# Side-chain replacements in a nanobody against TusD

The target is the sulfurtransferase complex subunit TusD from Methylococcales.

Target sequence: MKFALMINGGPYTSQGANSAYGFAVAALAQGHEVLRVFFYGDGVYNAMRDMRPPADEPPLLTGWQALADRHGVDLVICSAAAERRGVLGIGEDVGDSGIAEGFRVAGLGLWVDACLAADRVLVFHG

Starting nanobody, numbered sequentially along the chain: EVQLQASGGGLVQAGGSLRLSCAASGSVFGLYIMAWYRQSPGKERELVAKSDPLITTYADSVKGRFTISNDAAKNTVDLQMNSLKPEDTAVYYCNALVFFLSDKTAEEEDVWGQGTQVTVSS

Here is the predicted structure of the unmutated complex.
């Protein structure tokens, strides 16, 4: 089964991002595919390279990066949402943004493409 | 109906080993964050081992002696218990976060298994 996931919430403001990560892990462990995870709205904060989570919380950023590296999960940050929140660099130095390795910035067209390719589309609210 | 079925308990002499197994039954999508707890008479239930994909945690009293492992394809989680002591005598419970697919979303539920008795004699 092929899944497309959207995450609307930040990493530590609600359970949505944690639940989405847990679902992605379970899906991959059962032999399903996670085609794309699209971070929309406040979900863009999940990709911040320099996050310092509390010591008693799982390092979700590292978890997402491992899924991209080991399973080819396509991690996409909504460009408009990221720009609105100031998480991208200014001007010519956009490549020196605070976005962690393993994430790429793109528009909602990639979300639409994922929805057309997936068997199931799930939205995790924050 | 989702159930976790724990097995592998029994009577063993001090210094011996047991392997507990926990299997999910029913219509589940998958398991995430699996744990073993134990409870002795008159005491509160305590965490023994927890397997999070990012972090594995052991109680200090069992560290180095117990090993948690899982088989995601079979939806099972095991606890290998070595060098058992009389103090390890308890009812052992497995626990997991279980995902279900609905028409519109993935649902999650914290599910507990029935206990399995472990008795360690001198």
């Amino acid at each position: 089964m092929k899944f497309a996931l959207m995450i609307n919430g930040g990493p530590y403001t609600s359970q949505g991002a944690n639940s989405a990560y847990g679902f992605a892990v379970a899906a991959l462990a059962q032999g399903h595919e996670v085609l794309r995870v699209f971070f929309y709205g406040d979900g863009v904060y999940n990709a911040m390279r320099d996050m310092r989570p509390p010591a008693d919380e799982p390092p979700l950023l590292t978890g997402w990066q491992a899924l991209a590296d080991r399973h080819g999960v396509d991690l996409v940050i909504c460009s408009a949402a990221a720009e609105r929140r100031g998480v991208l660099g200014i001007g010519e130095d956009v490549g020196d943004s605070g976005i962690a390795e393993g994430f790429r910035v793109a528009g909602l067209g990639l979300w639409v493409d994922a929805c057309l390719a997936a068997d199931r589309v799930l939205v995790f609210h924050g | 109906e989702v159930q976790l079925q724990a097995s592998g308990g029994g009577l063993v002499q001090a210094g011996g080993s047991l392997r507990l197994s926990c299997a999910a039954s029913g219509s589940v999508f998958g398991l995430y964050i699996m744990a073993w707890y134990r409870q002795s008479p008159g005491k509160e239930r305590e965490l023994v081992a927890k397997s999070d994909p990012l972090i594995t945690t052991y109680a200090d009293s069992v560290k180095g002696r117990f090993t948690i492992s899982n088989d995601a394809a079979k939806n099972t989680v095991d606890l290998q218990m070595n060098s058992l002591k009389p103090e390890d005598t308890a009812v052992y419970y497995c626990n997991a976060l279980v995902f279900f697919l609905s028409d519109k979303t993935a649902e999650e539920e914290d599910v507990w298994g029935q206990g399995t008795q472990v008795t360690v004699s001198s």

Every structure and binding change here comes from computer prediction, and none has been measured.

## F99H

The binder's F99, in CDR3, rests against G22 and F23 on a target helix. If you tried F99H, what would you expect of the predicted binding?

A decline, so the starting design remains the incumbent. The histidine variant yields no trustworthy pose, which leaves its contacts unknown. Histidine is smaller and more polar than phenylalanine, and may be a poor cover for this nonpolar patch.

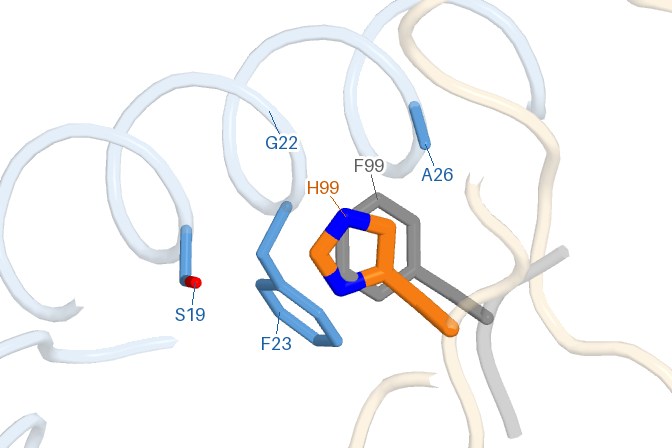
F99H near target S19, G22, F23 and A26, with the old side chain in gray, the new one in orange and target residues in blue. In every panel, a dashed line is a polar contact in that particular model; the discussion ignores those that don't recur across predictions.

## Y32T

In the binder's CDR1, Y32 also lies against target G22. Does Y32T disrupt the modelled association?

No, it is about the same, and the incumbent stays. Threonine only grazes G22, which suggests that the tyrosine's packing contributes little in this particular design.

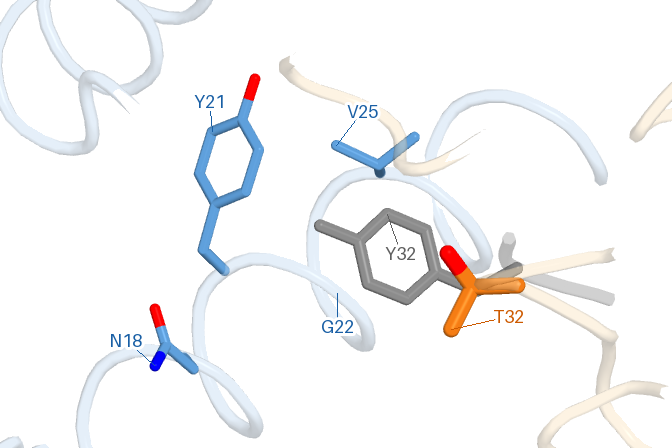
Y32T beside target N18, Y21, G22 and V25.

## L54F

The binder's L54, in CDR2, sits against target Y21, P58, P59 and L60. Does L54F weaken or strengthen predicted binding?

It strengthens it, and this design becomes the incumbent. F54 keeps Y21 and both loop prolines, and touches G63 in place of L60. A tyrosine ring and prolines make a natural seat for a hydrophobic side chain. The contacts change only modestly, though, so they don't establish that the site needs an aromatic ring.

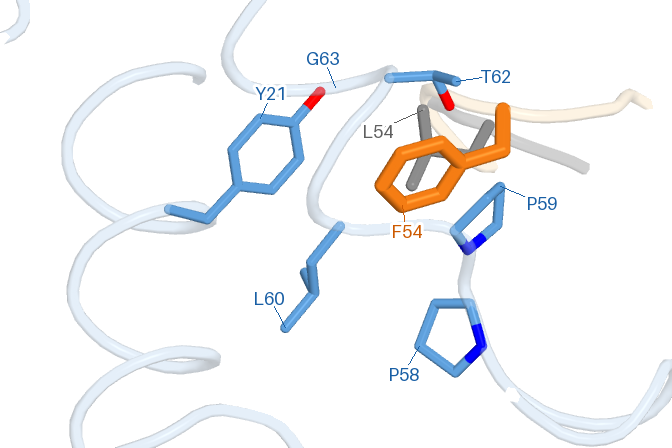
L54F among target Y21, P58, P59, L60, T62 and G63.

## G30A

The binder's G30, in CDR1, only brushes A26 and Q30 on the target helix. Is the G30A variant predicted to be a stronger or weaker binder than the incumbent?

Stronger, so G30A is carried forward with L54F. The new methyl group nestles against both target residues. The backbone of binder F29 gains a hydrogen bond to target Q30, and binder T105 gains one to the backbone of target V123, while binder Y32 leaves target Y21. Alanine is less flexible than glycine, so it may steady the loop as well as fill a small gap.

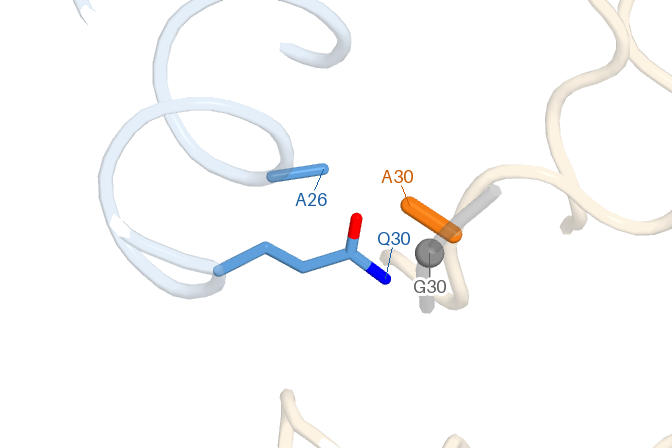
G30A next to target A26 and Q30.

## E108G

The binder's E108, in CDR3, forms a hydrogen bond with S19 on the target helix. What does E108G do to predicted affinity?

It reduces it, and the incumbent holds. Glycine makes no lasting contact with the target. Losing the hydrogen bond may be part of the cost, and a glycine could also loosen CDR3.

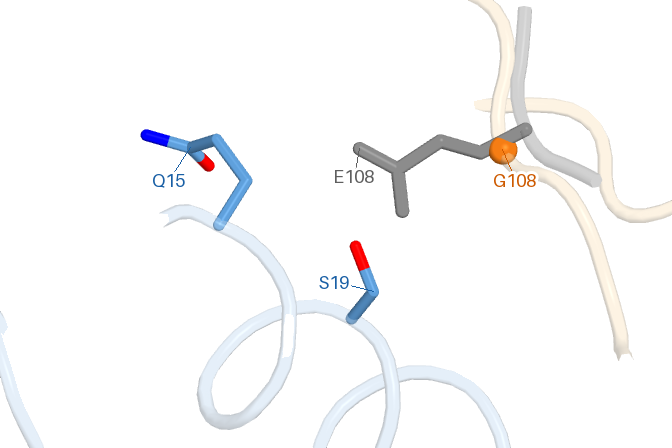
E108G near target Q15 and S19.

## F100V

The binder's F100 lies in CDR3 but has no persistent contact with the target. What would you anticipate for modelled binding with F100V?

An improvement, and F100V joins the incumbent. Valine makes no lasting contact either, and the differences appear elsewhere. Binder Y32 now hydrogen bonds to the backbone of target N18 and rests on S19, giving up V25. Binder P53 settles against target Y21, while binder A30 eases away from target A26.

The effect is presumably indirect: a smaller, beta-branched residue may change how the loops sit together.

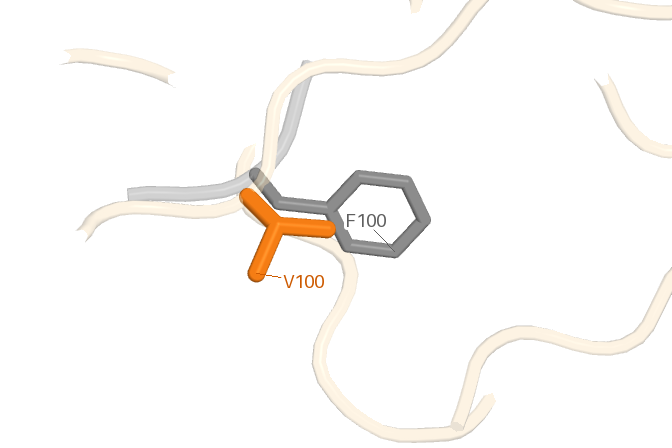
F100V, with no target residue close enough to be drawn.

## Y32I

The binder's Y32 now lies across target S19 and G22 and hydrogen bonds to the backbone of N18. Does Y32I disrupt the predicted association?

Yes, severely, and the incumbent stays. Isoleucine barely reaches G22 and has no hydroxyl to offer N18.

Threonine was tolerated here, but that was before the tyrosine had its hydrogen bond. The likely lesson is that a residue's value depends on the design around it. Because the replacements also differ, the comparison isn't exact.

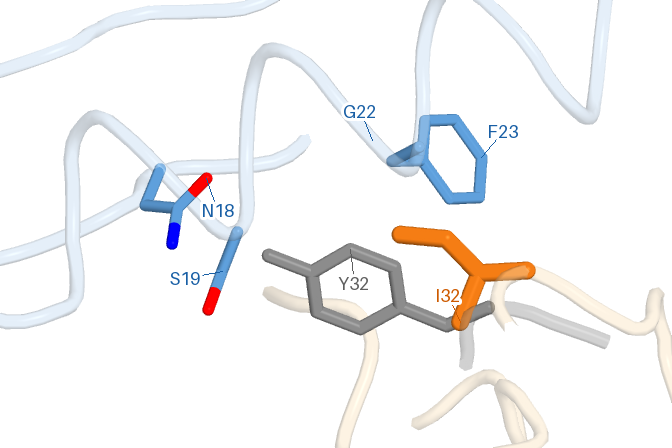
Y32I beside target N18, S19, G22 and F23.

## E108D

E108D shortens the CDR3 side chain that hydrogen bonds to target S19, keeping its charge. Does that weaken or strengthen computed binding?

It weakens it, so glutamate stays. Aspartate still bonds to S19, but binder Y32 loses target N18 and S19, and binder L101 loses target R120. New packing by binder A30, P53 and F54 apparently doesn't compensate.

The shorter side chain may keep its bond only by drawing the binder into a less favorable position. Taken with E108G, this suggests that reach matters along with the hydrogen bond.

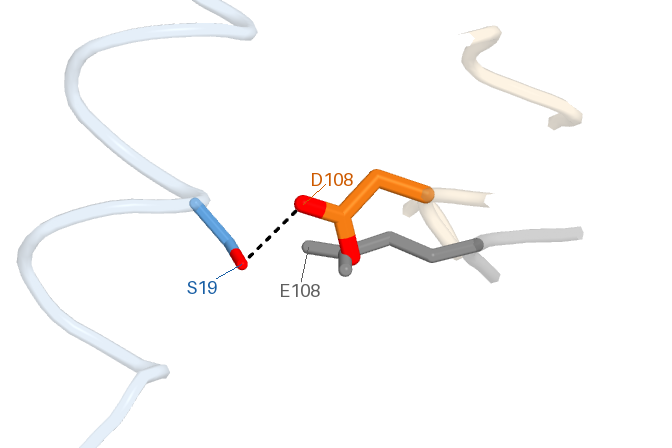
E108D next to target S19.

## F54K

In the incumbent, the binder's F54 is seated against target Y21, P58, P59 and L60. Is the F54K variant expected to bind more strongly or more weakly?

Far more weakly, and the incumbent holds. Lysine keeps Y21 and P58 but misses P59 and L60. Binder Y32 and P53 also lose the contacts they gained with F100V, although some packing appears elsewhere. A flexible, charged side chain is probably a poor match for this largely nonpolar site.

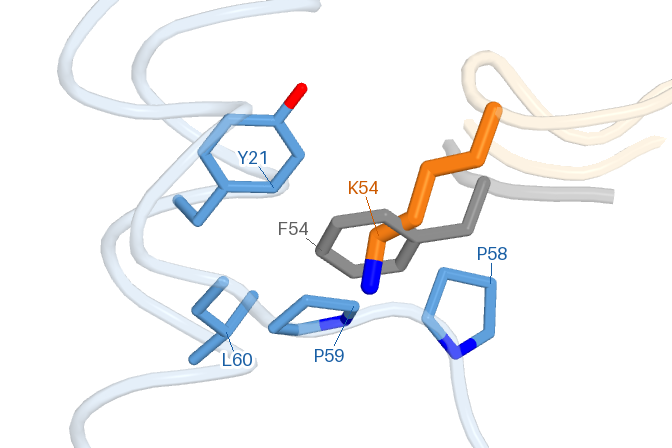
F54K among target Y21, P58, P59 and L60.

## A106I

The binder's A106, in CDR3, tucks against F23 of the target helix and F124 of a target strand. What does A106I do to modelled affinity?

It reduces it sharply, so alanine stays. Isoleucine still meets F23 and trades F124 for L122, but binder K104 and T105 both lose their hydrogen bonds to the backbone of target V123. The extra bulk probably pries CDR3 off the strand, at a cost that hydrophobic packing can't repay.

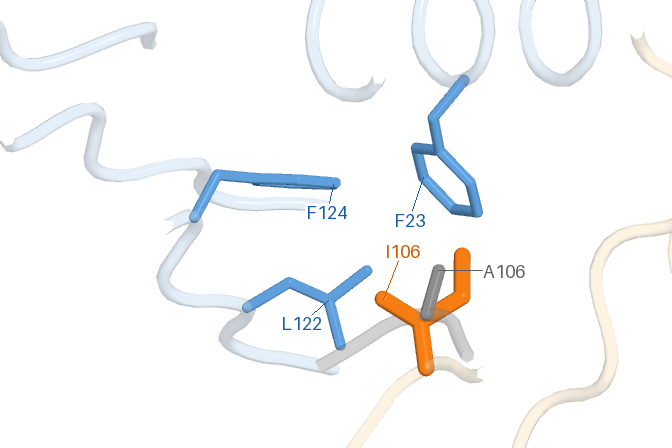
A106I beside target F23, L122 and F124.

## A30N

The binder's A30 by now only skims target A26 and Q30. If you tried A30N, what would you expect of the computed binding?

A steep decline, which leaves the incumbent in place. Asparagine finds no stable contact, and the whole pose shifts. Binder F29 loses target A27 and its bond to Q30, binder Y32 loses its bond to target N18, and binder F54 picks up target A66, L67 and R70.

There seems to be room here for a methyl group, but not for a larger, polar amide. Even a lightly touching residue can have tight requirements.

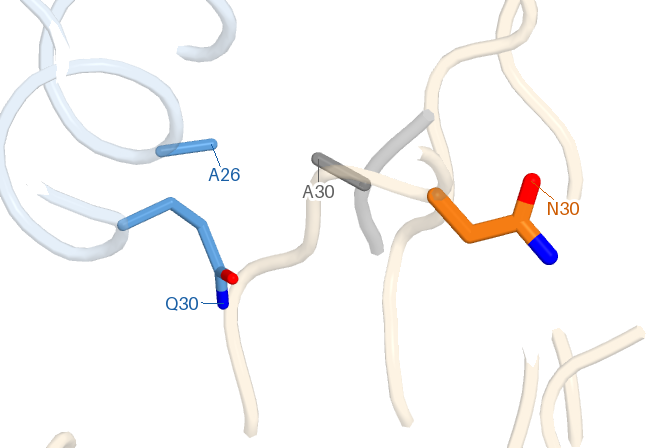
A30N next to target A26 and Q30.

## F54L

F54L restores the original leucine in CDR2, where phenylalanine contacts target Y21, P58, P59 and L60. Does it disrupt the modelled association?

No, it is essentially unaffected, and the incumbent keeps F54. Leucine touches the same residues, and binder P53 adds a contact with target G22.

Phenylalanine's earlier advantage thus doesn't show once G30A and F100V are present. With the lysine result, this points to hydrophobic bulk as the main requirement, whether aromatic or not.

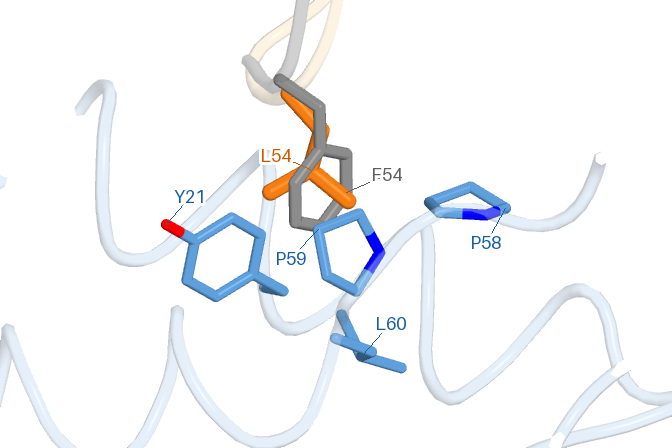
F54L among target Y21, P58, P59 and L60.

## F99I

The binder's F99 still covers target G22 and F23. Does F99I weaken or strengthen predicted binding?

It weakens it greatly, and the incumbent stays. Isoleucine keeps F23 but loses G22. Binder Y32 slips from target N18 and S19 toward V25, and binder F54 exchanges target L60 for G63.

Glycine leaves a shallow opening on a helix, which a broad, flat ring can cover. Since polar histidine and branched isoleucine both fall short, the site seems to want flatness and hydrophobicity together.

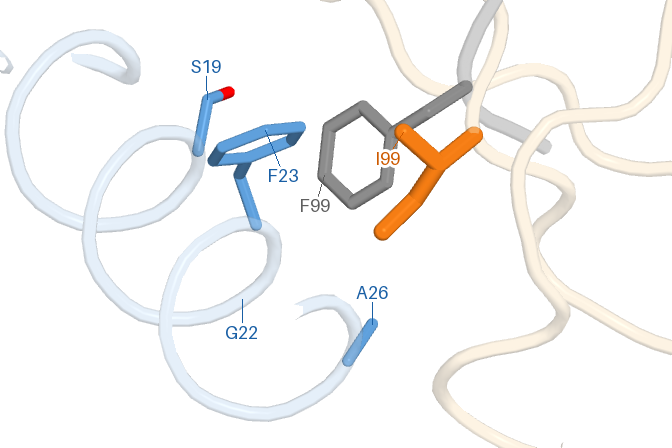
F99I near target S19, G22, F23 and A26.

## L31F

The binder's L31, in CDR1, makes only glancing contact with target A26. Is the L31F variant predicted to be stronger or weaker than the incumbent?

Neither: it is about on par, and it isn't carried forward. Phenylalanine touches A26 just as lightly, so the larger side chain seems to add no useful packing. The backbone of binder A72, in the framework, loses its hydrogen bond to target Q30 without evident cost.

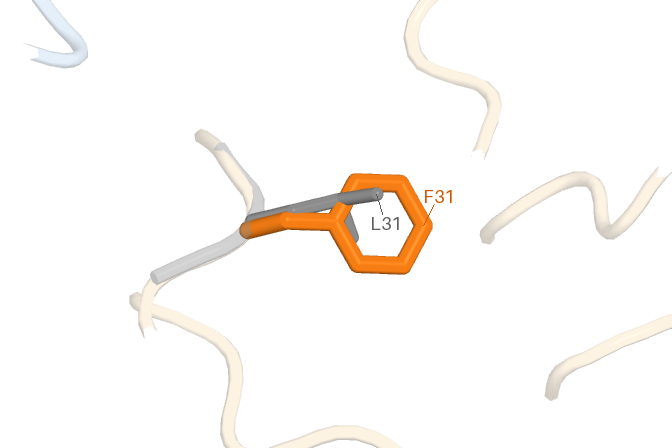
L31F, with no target residue near enough to be drawn.

## F29Q

The binder's F29, in CDR1, nests among target F3, F23, A27 and H32, and its backbone hydrogen bonds to target Q30. What does F29Q do to computed affinity?

It reduces it heavily, and the incumbent holds. Glutamine keeps no steady hold on the target, and binder Y32 and P53 again lose the contacts that came with F100V. The ring probably acts as an anchor in this aromatic-rich pocket, a job that a flexible, polar side chain does poorly.

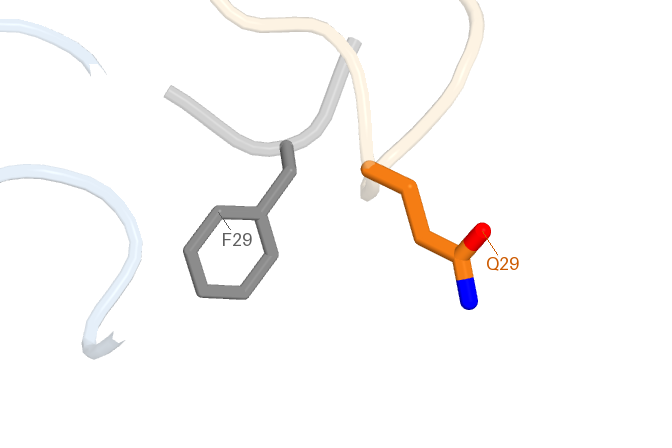
F29Q, with the old binder laid onto the new pose and no target residue close enough to be drawn.

## What TusD wants from a binder

The best design carries G30A/L54F/F100V. It is predicted to bind far better than the starting nanobody, and its interface is modelled with confidence.

Final sequence: EVQLQASGGGLVQAGGSLRLSCAASGSVFALYIMAWYRQSPGKERELVAKSDPFITTYADSVKGRFTISNDAAKNTVDLQMNSLKPEDTAVYYCNALVFVLSDKTAEEEDVWGQGTQVTVSS

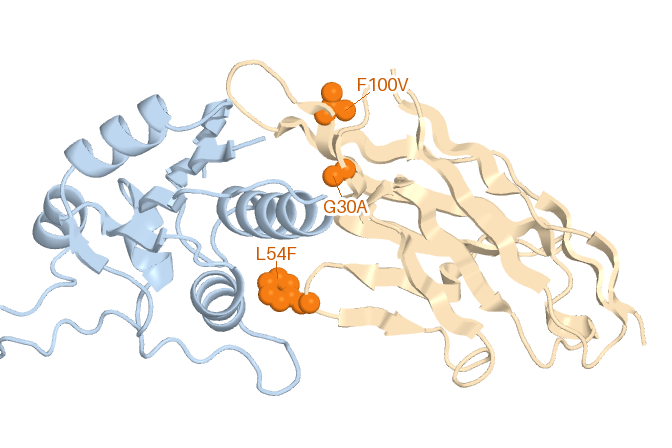
The final complex, with the target in pale blue, the binder in pale orange and the side chains that differ from the start as orange spheres.

The predictions favor hydrophobic coverage of the target helix and its surroundings. Binder positions 29 and 99 do best with phenylalanine, one in the pocket formed by target F3, F23, A27 and H32, the other over G22 and F23. Binder position 54 takes phenylalanine or leucine against target Y21 and P58 to L60.

Polar contacts appear to set the alignment. The favored design has tyrosine at binder position 32 reaching the backbone of target N18, and glutamate at 108 reaching target S19. Along the target strand, binder S102 bonds to R120, and binder K104 and T105 to V123, although those binder residues were never varied.

Elsewhere the predictions favor restraint: alanine at binder positions 30 and 106, and valine over phenylalanine at 100, away from the target. They disfavor polar or charged side chains at 29, 54 and 99, isoleucine in place of the rings at 32 and 99, a shorter side chain at 108, and anything that crowds position 30 or 106.